Substitutions in an antibody Fv against Heliomicrobium DsrE

The surface covered by the binder was mainly one helix of the sulfur reduction protein DsrE from Heliomicrobium, together with nearby loops. Acidic side chains lined part of this helix, and a small hydrophobic patch lay at its end. All structures and changes in binding described here were predicted by a computational model, and none was observed experimentally.

Target sequence: MRDFPAFLVTLSFDKSDENRVTVAFTFAVEALKKGHTAGLVLLIEGVRVAEQGHVDTIDIGAPFRPVKELLDEFLALGGKLYICAACLHHNHVENLMPEAIVITGPDIVDFYMNAKSVAQFN

Starting Fv: VH: QVQLVQSGAEVKKPGSSVKVSCKVSGGTFRLYVINWVRQAPGQGLEWMGRIVVVSGDTNYAQKFQGRVTITADESTSTAYMELSSLRSEDTAVYYCARTFNGLGMDIWGQGTMVTVSS VL: DIQMTQSPSSLSASVGDRVTITCQASQDIGSSLNWYQHKPGKAPNLLISDASKLQTGVPSRFSGSGSGTHFTFTISSLQPEDIATYYCQHYKAGLISTFGQGTKLEIK

Structure prediction before any mutation:
């Protein structure tokens, strides 16, 4: 039986747009704190967010929290971090964090079609 | 092989406080939610509260609001539960338990007996 | 606050019997319900998470089902080592959690 997050966040940026990375995780964490299920799908260059250590230096300053803290809290609260397989290969990402879940294009479409709400940070 | 090891048994007088520790070995402490659950003699399990380690965010059951404080220290991989204004009915075994990735409490400490008596 | 009510409060059954325990939530909790086994002198043991997901190493005779407000826990063929008290729990990481009052299971 496949579980679909009710709140789906998509993110196609990494250090190329630290604001988008920060806000994407902020919304995802807030959804979890409100008792919703949440998934965050990394696409295009955003797949680098799932490299170990990649987000450790992303801190855009108050009132926002560092992305490392947000990512860790997202995972602690049961957030699901999904990574597009084709994008992963295209960007030559190798050192993935163990919590990352590799998915396919068809999987991503299923997540879109079954979410109650989608927030896109593209 | 994550393990939770709690501090030893305590005997306390009414009106005092107790602070129970829960040291986590193995795994990645900052990614956990640490829950505290107690069982008084002849009673069922009672959830007291939890802390999200990385953020320090806490939630407490209404019954314990104002008397319980849960904290975590990442540098020692240890969570704490402090219960104040102790009464005889607070006599119980106190457990810490980890949740990870939104699942249930799959790893528990061994329990700490707290006895409140004159 | 969400209240969790288990039925029955106690149960006596023979080895090999099918055992069923139910849990009712005071409001819709989706599938956010866990089942625990608790034996005296030991820490509770998580058997089932998220209504129906069997934990690693838990025997297949244990199962869970349900969603919303009504949940069922089943032991398909009772074994002597299954003597324990069983608890349901509403759990969602962002929310306050609540245990049911427990069901004490004994062997005839």
């Amino acid at each position: 039986m496949r579980d679909f997050p009710a709140f789906l966040v998509t993110l196609s940026f990494d250090k190329s747009d630290e604001n988008r990375v920060t806000v994407a995780f902020t919304f995802a964490v807030e959804a979890l704190k409100k008792g919703h299920t949440a998934g965050l799908v990394l696409l295009i260059e955003g797949v680098r967010v799932a490299e170990q250590g990649h987000v450790d230096t992303i801190d855009i300053g108050a009132p926002f929290r560092p992305v490392k803290e947000l990512l860790d809290e997202f995972l602690a609260l049961g957030g699901k971090l999904y990574i597009c397989a084709a994008c992963l290969h295209h960007n030559h990402v190798e050192n993935l964090m163990p919590e990352a879940i590799v998915i396919t294009g068809p999987d991503i479409v299923d997540f879109y079609m079954n979410a109650k709400s989608v927030a896109q940070f593209n | 092989q994550v393990q939770l090891v709690q501090s030893g048994a305590e005997v306390k007088k009414p009106g005092s406080s107790v602070k129970v520790s829960c040291k986590v070995s193995g795994g990645t402490f900052r990614l956990y939610v640490i829950n505290w659950v107690r069982q008084a003699p002849g009673q069922g399990l009672e959830w007291m509260g939890r802390i999200v380690v990385v953020s320090g965010d806490t939630n407490y059951a209404q019954k314990f609001q104002g008397r319980v404080t849960i904290t975590a220290d990442e540098s020692t991989s240890t969570a704490y539960m402090e219960l104040s204004s102790l009464r005889s009915e607070d006599t119980a075994v106190y457990y810490c338990a980890r949740t990870f990735n939104g699942l249930g409490m799959d790893i528990w400490g061994q329990g700490t007996m707290v006895t409140v008596s004159s | 606050d969400i209240q969790m009510t288990q039925s029955p409060s106690s149960l006596s059954a023979s080895v090999g019997d099918r055992v069923t325990i139910t849990c009712q939530a005071s409001q819709d909790i989706g599938s956010s319900l866990n089942w625990y086994q608790h034996k005296p002198g030991k820490a509770p043991n998580l058997l089932i998470s998220d209504a129906s997901k069997l934990q690693t190493g838990v025997p297949s005779r244990f199962s869970g089902s349900g969603s919303g407000t009504h949940f069922t826990f089943t032991i398909s063929s009772l074994q002597p080592e299954d003597i324990a008290t069983y608890y349901c729990q509403h759990y969602k990481a962002g929310l306050i959690s609540t245990f049911g009052q427990g069901t004490k299971l004994e062997i005839k």

Numbering ran sequentially along each chain, and binder residues were labelled heavy or light. At the outset, heavy R30 formed a salt bridge with target D72, and heavy L31 rested against the same residue. In CDR-H2, heavy V52, V54 and S55 gathered around target E73. Heavy V33 and light A93 covered the hydrophobic patch, target A76 and L77. This Fv was the first template, meaning the best design so far, from which each mutant was made.

Mutant 1 combined heavy V52M and G102F. The valine had leaned on target E73, while the CDR-H3 glycine had grazed target A76, L77 and G78. Predicted affinity was far lower than the template's. The Fv could no longer be placed reliably, so no new contacts could be read. Both substitutions added bulk close to the target, making crowding plausible, though neither could be blamed alone.

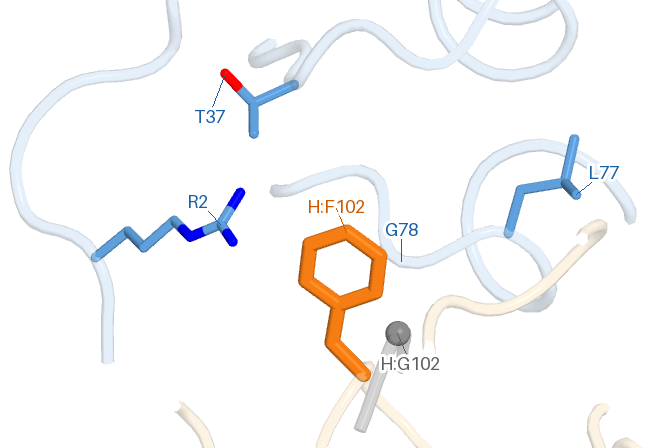
Heavy G102F near target R2, T37, L77 and G78, with the old side chain gray, the new one orange and target residues blue. Here and below, any dashes link polar atoms that lie close in one sampled model; the text counts only contacts that most of the models share.

Mutant 2 carried heavy N101R, heavy L103E and light D50G. The asparagine, in CDR-H3, had hydrogen-bonded to target K80, and the other two residues had made no lasting contact. The modelled interaction got stronger, and this became the template. Heavy R101 lay against target E99 and formed a salt bridge with it. Elsewhere, heavy R30 was no longer close to the like-charged target K68, and light K53 lost a salt bridge to target D3. Arginine's reach and charge probably helped, but its share was not isolated.

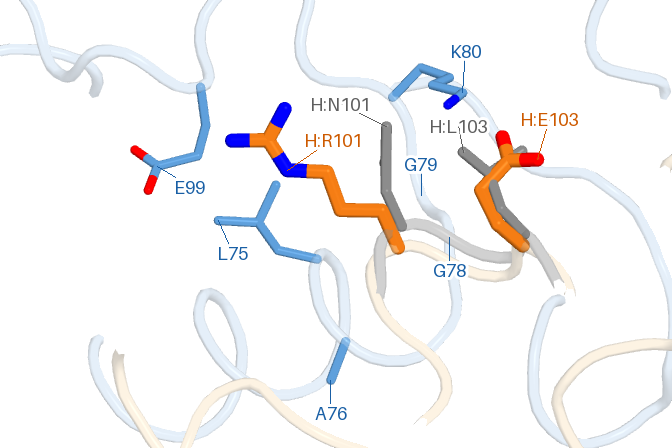
Heavy N101R and L103E with target L75, A76, K80 and E99.

Mutant 3 introduced light A93S and G94N in CDR-L3. The alanine had sat against target L77, and the glycine had brushed target L32, K33 and L77. It scored far below the template. Light S93 only skimmed target G35, light N94 gained nothing, and CDR-H2 lost contacts with target E69 and E73. Polar groups beside the hydrophobic patch may have unsettled the wider fit.

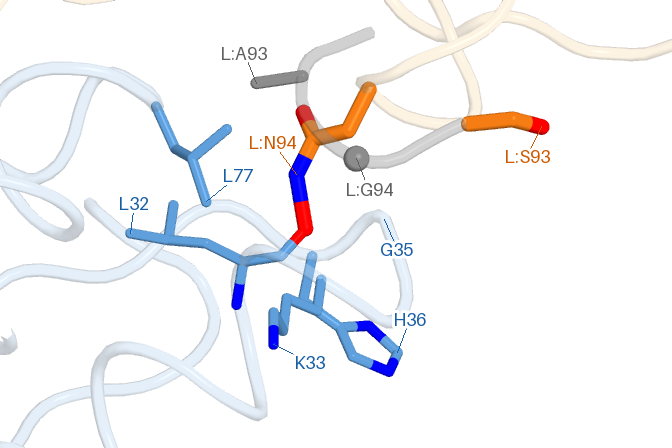
Light A93S and G94N with target L32, K33, G35 and L77.

Mutant 4, heavy R101L, replaced the arginine paired with target E99. The calculation strongly disfavored it. Leucine made contact with target L75 and E99, and its backbone hydrogen-bonded to target K80, but the salt bridge was gone. Nonpolar contact apparently could not replace a positive charge near this glutamate.

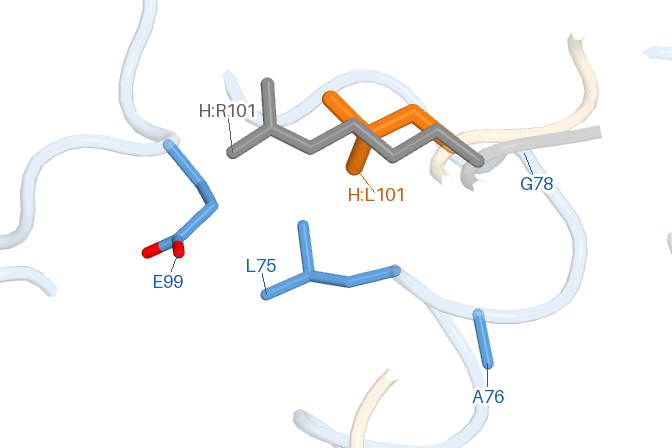
Heavy R101L with target L75, A76, G78 and E99.

Mutant 5 paired light G94A with L95N. The glycine had been in marginal contact with target L32, K33 and L77, and the leucine had covered target G35. It was a poorer predicted binder than the template. Light A94 settled against target L77, while light N95 only grazed target K33, K34 and G35. Losing the leucine's packing may have outweighed the new methyl contact.

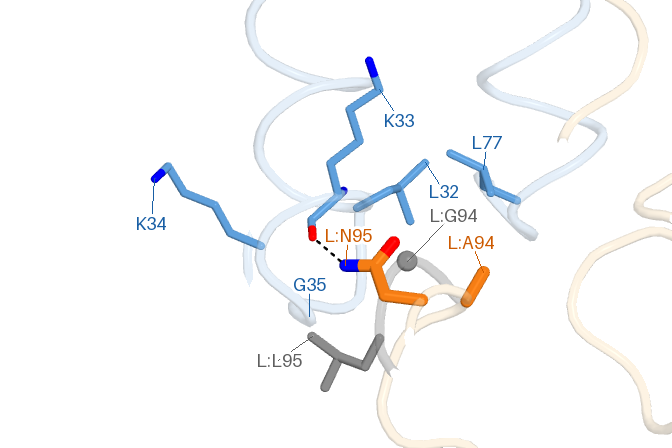
Light G94A and L95N with target K33, K34, G35 and L77.

Mutant 6 combined heavy G102A with light G94N and L95T. Both glycines had lightly touched the area around target L77, and the leucine had rested on target G35. The modelled interaction got much weaker, and no dependable binding arrangement emerged. The glycines may have provided clearance or backbone flexibility, but their effects could not be separated from the leucine's.

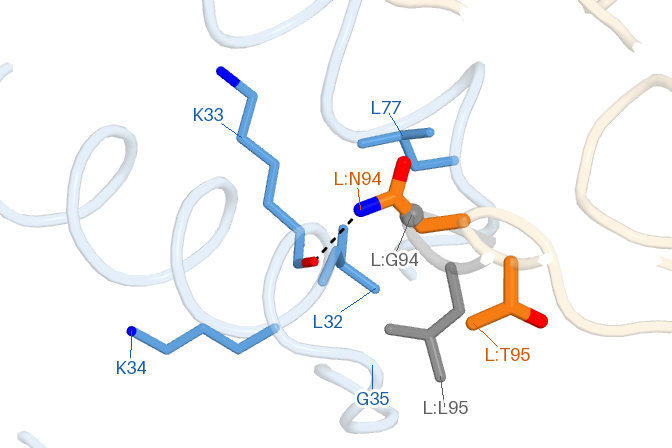
Light G94N and L95T with target L32, K33, G35 and L77.

Mutant 7 was heavy V52R, at a valine nestled against target E73 and L77. Predicted affinity was much lower, and the position of the Fv became uncertain. Although arginine could in principle have paired with the glutamate, the site probably had room only for a compact side chain, which also fitted the earlier methionine result.

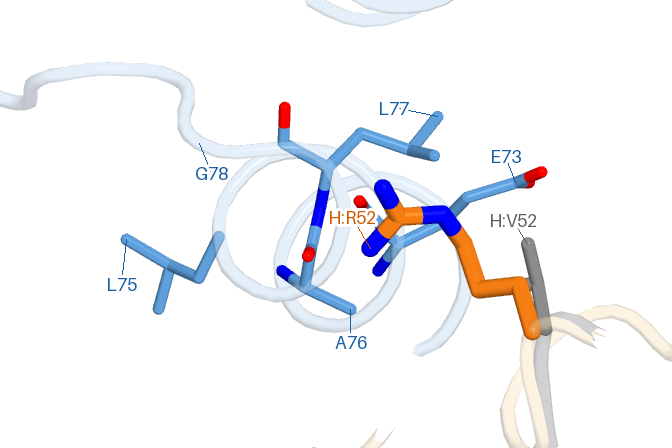
Heavy V52R laid onto the template's pose, with target E73, A76 and L77.

Mutant 8 carried light G30D, at a CDR-L1 position with no persistent target contact. It scored above the template and replaced it. The aspartate made no steady contact either. Heavy R101 gained a hydrogen bond to the backbone of target E99, while light K92 lost one to the backbone of target G35. These indirect changes did not explain the gain.

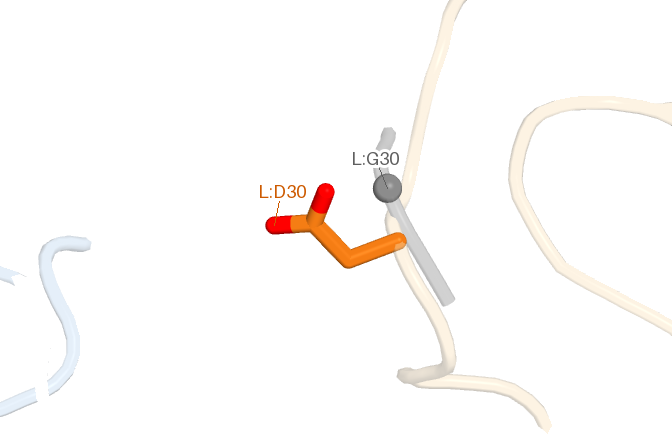
Light G30D, with no target residue close enough to be drawn.

Mutant 9 brought together heavy L31I, D57S and R101K. The leucine had rested on target D72, the aspartate had sat near the like-charged target E73, and the arginine had held target E99. The calculation disfavored this combination. Isoleucine kept the leucine's contact, but serine scarcely reached target E73 and lysine did not engage target E99. Which substitution caused the loss remained unclear.

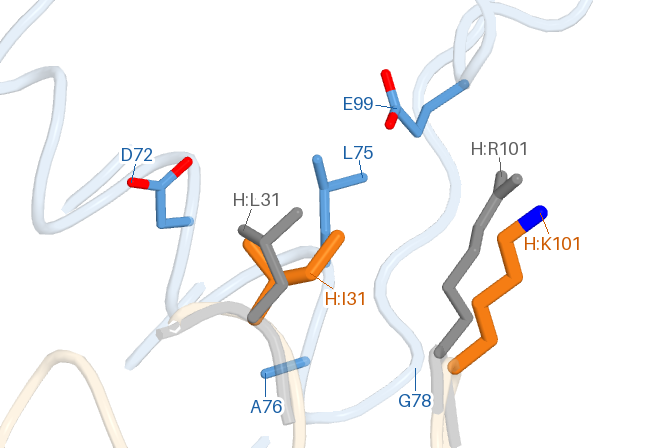
Heavy L31I and R101K with target D72, L75, A76 and E99.

Mutant 10 joined heavy D57I to light A93T. The aspartate had neighbored target E73, and the alanine had touched target L77. It was a far poorer predicted binder. Light T93 kept that contact and added a hydrogen bond to the backbone of target L77, while heavy I57 only brushed target K33 and E73. The threonine's bulk or the loss of the aspartate may have cost more than the new bond returned.

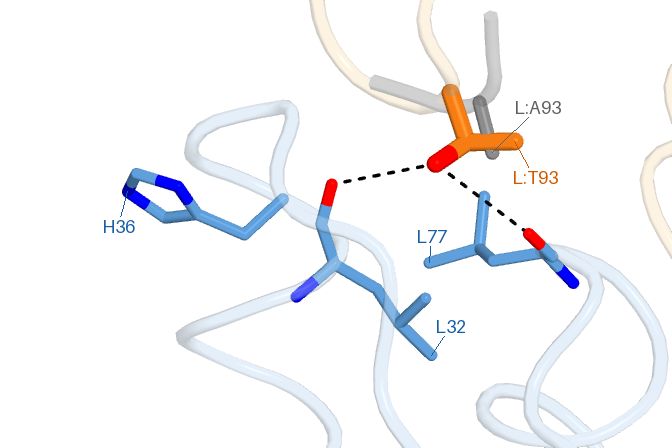
Light A93T with target L32, H36 and L77.

Mutant 11, heavy D57Q, changed only the aspartate beside target E73. Predicted affinity was lower. Glutamine lay against target K33, and heavy V33 lost its contact with target A76. Removing an apparent repulsion had not helped, perhaps because the negative charge also complemented target K33. Serine and isoleucine had likewise removed that charge.

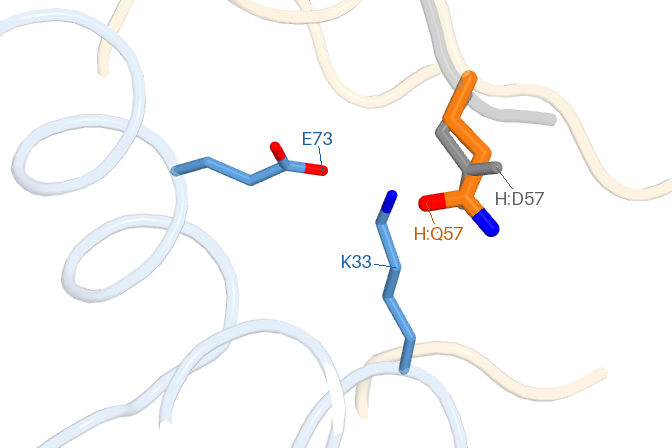
Heavy D57Q with target K33 and E73.

Mutant 12 introduced light S31Y in CDR-L1 and light S52D in CDR-L2, where neither serine had consistently touched the target. The calculation favored it, and it became the template. Light Y31 lay against target R2, light D52 formed a salt bridge with that arginine, and the backbone of light G50 hydrogen-bonded to it. Light K92 recovered its bond to target G35, and heavy R101 traded its backbone hydrogen bond with target E99 for a salt bridge. An aromatic ring and a carboxylate, both natural partners for arginine, probably helped by extending the interface.

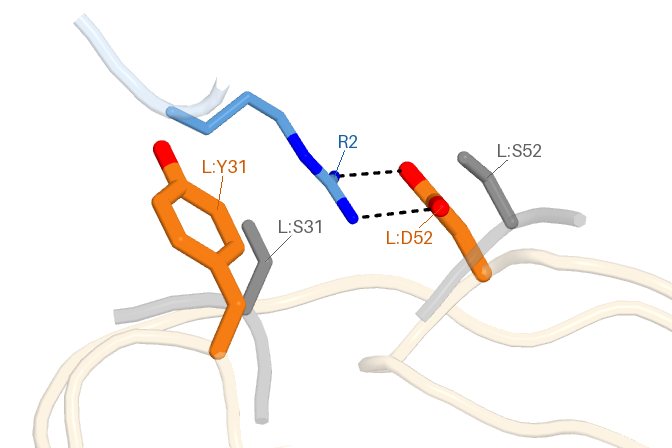
Light S31Y and S52D with target R2.

Mutant 13 was light G94H, at the glycine that had been skimming target L32 and K33. The modelled interaction got far weaker. Histidine hydrogen-bonded to both residues' backbones and pressed against target K33 and L77, and heavy D57 gained a salt bridge with target K33. However, heavy V52, S55 and D57 all lost packing. A side chain here seemed to gain local contacts at the expense of the overall fit.

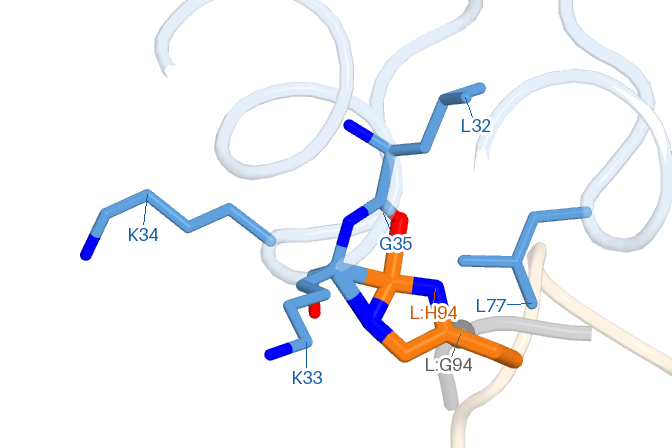
Light G94H with target L32, K33, G35 and L77.

Mutant 14 combined heavy G102R and light D52L. The glycine had lightly touched target L75 through G78, and the aspartate had paired with target R2. It scored far below the template and gave no trustworthy complex. Leucine could not have kept the salt bridge, and arginine may have crowded the helix end, as phenylalanine and alanine perhaps had before.

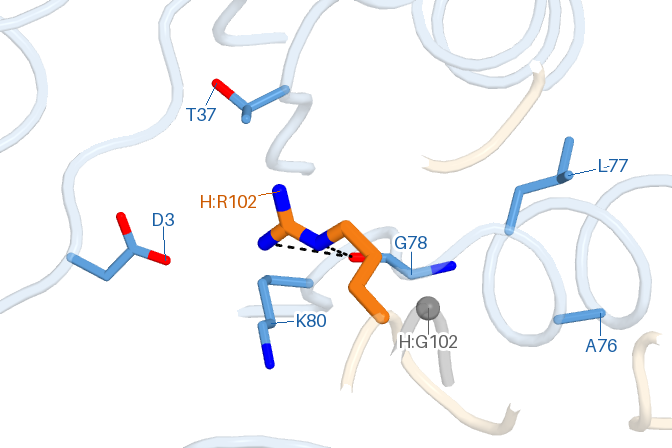
Heavy G102R with target D3, A76, L77, G78 and K80.

Mutant 15, light D52Y, replaced only the aspartate bridged to target R2. It was a poorer predicted binder. The new tyrosine merely grazed target M1, light Y31 shifted from target R2 to M1, and light G50 lost its backbone hydrogen bond. The carboxylate had probably held the arginine in place for its other partners.

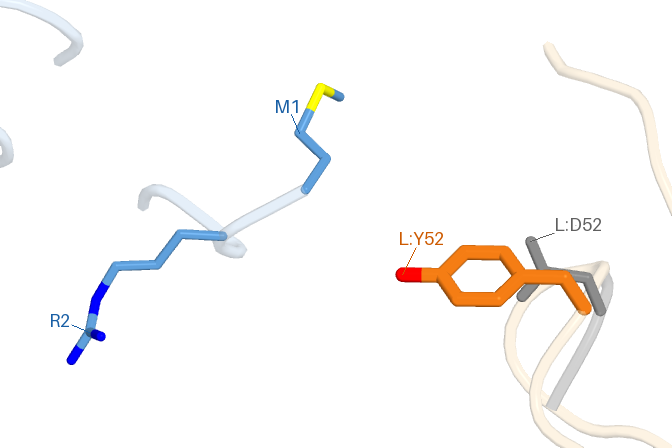
Light D52Y with target M1 and R2.

Mutant 16 carried heavy V54G with light Y31F and G50P. The valine had spanned target E69, D72 and E73, and both light residues had contacted target R2. Predicted affinity was far lower. Light F31 and P50 preserved those contacts, but heavy G54 hardly reached target E69, and heavy R101 lost its salt bridge. The missing valine was the likeliest cause, though it was not tested alone.

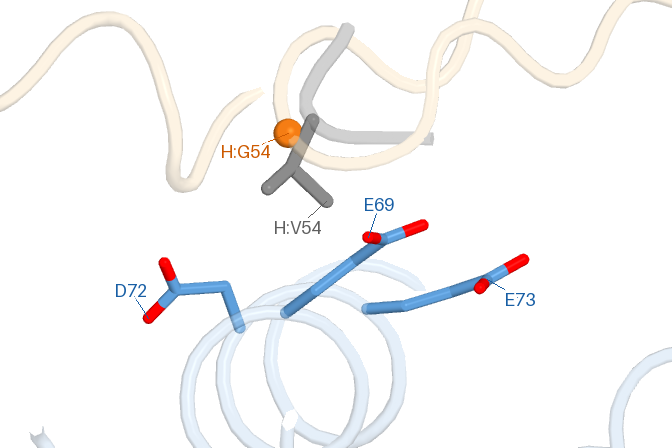
Heavy V54G with target E69, D72 and E73.

Mutant 17 was heavy R101K alone, at the arginine that lay against target E99 in a salt bridge. Predicted affinity was essentially unchanged, and the template was kept. Lysine made only glancing contacts, including with target E99. Given the leucine result, a nearby positive charge seemed to matter more than a fixed salt bridge. Mutant 9's loss therefore more likely came from its other substitutions, although its template differed.

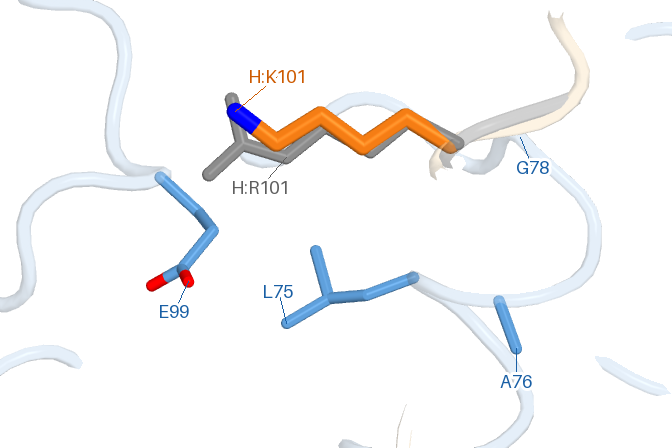
Heavy R101K with target L75, A76, G78 and E99.

The best design was mutant 12, a far better predicted binder than the starting Fv, with a confidently modelled interface. It had accumulated heavy N101R and L103E and light G30D, S31Y, D50G and S52D.

Final Fv: VH: QVQLVQSGAEVKKPGSSVKVSCKVSGGTFRLYVINWVRQAPGQGLEWMGRIVVVSGDTNYAQKFQGRVTITADESTSTAYMELSSLRSEDTAVYYCARTFRGEGMDIWGQGTMVTVSS VL: DIQMTQSPSSLSASVGDRVTITCQASQDIDYSLNWYQHKPGKAPNLLISGADKLQTGVPSRFSGSGSGTHFTFTISSLQPEDIATYYCQHYKAGLISTFGQGTKLEIK

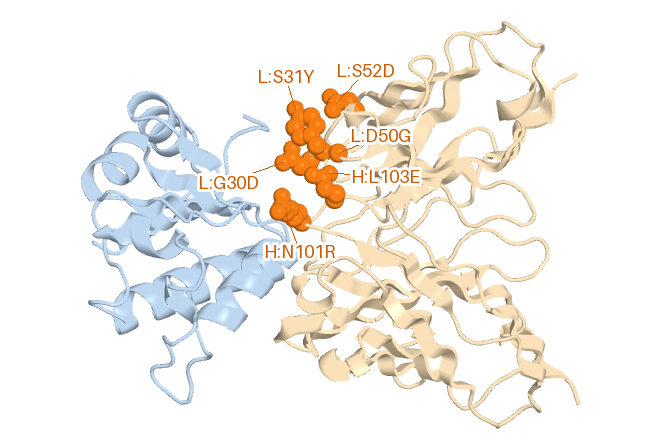
The whole final complex, with the target pale blue, the binder pale orange and side chains that differ from the start as orange spheres.

Overall, the predictions favored a close fit over the target helix with complementary charges around it. The core rested on compact valines at heavy 52 and 54, supported by heavy R30 and L31 at target D72, heavy S55 at target E73 and heavy V33 at target A76. Nonpolar light A93 and L95 covered target L77 and G35. At the edges, the calculation preferred arginine or lysine at heavy 101 near target E99, aspartate at heavy 57 near target K33, and aspartate at light 52, accompanied by tyrosine at light 31, around target R2. It also favored aspartate at light 30, for no evident structural reason.

The changes to avoid, by these predictions, were enlarging heavy V52, neutralizing those edge charges and probably stripping the side chain from heavy V54. Every mutant that replaced light G94 or heavy G102 was also disfavored, although the latter was never changed alone. Beside the target's hydrophobic patch, keeping small residues scored above adding new hydrogen bonds.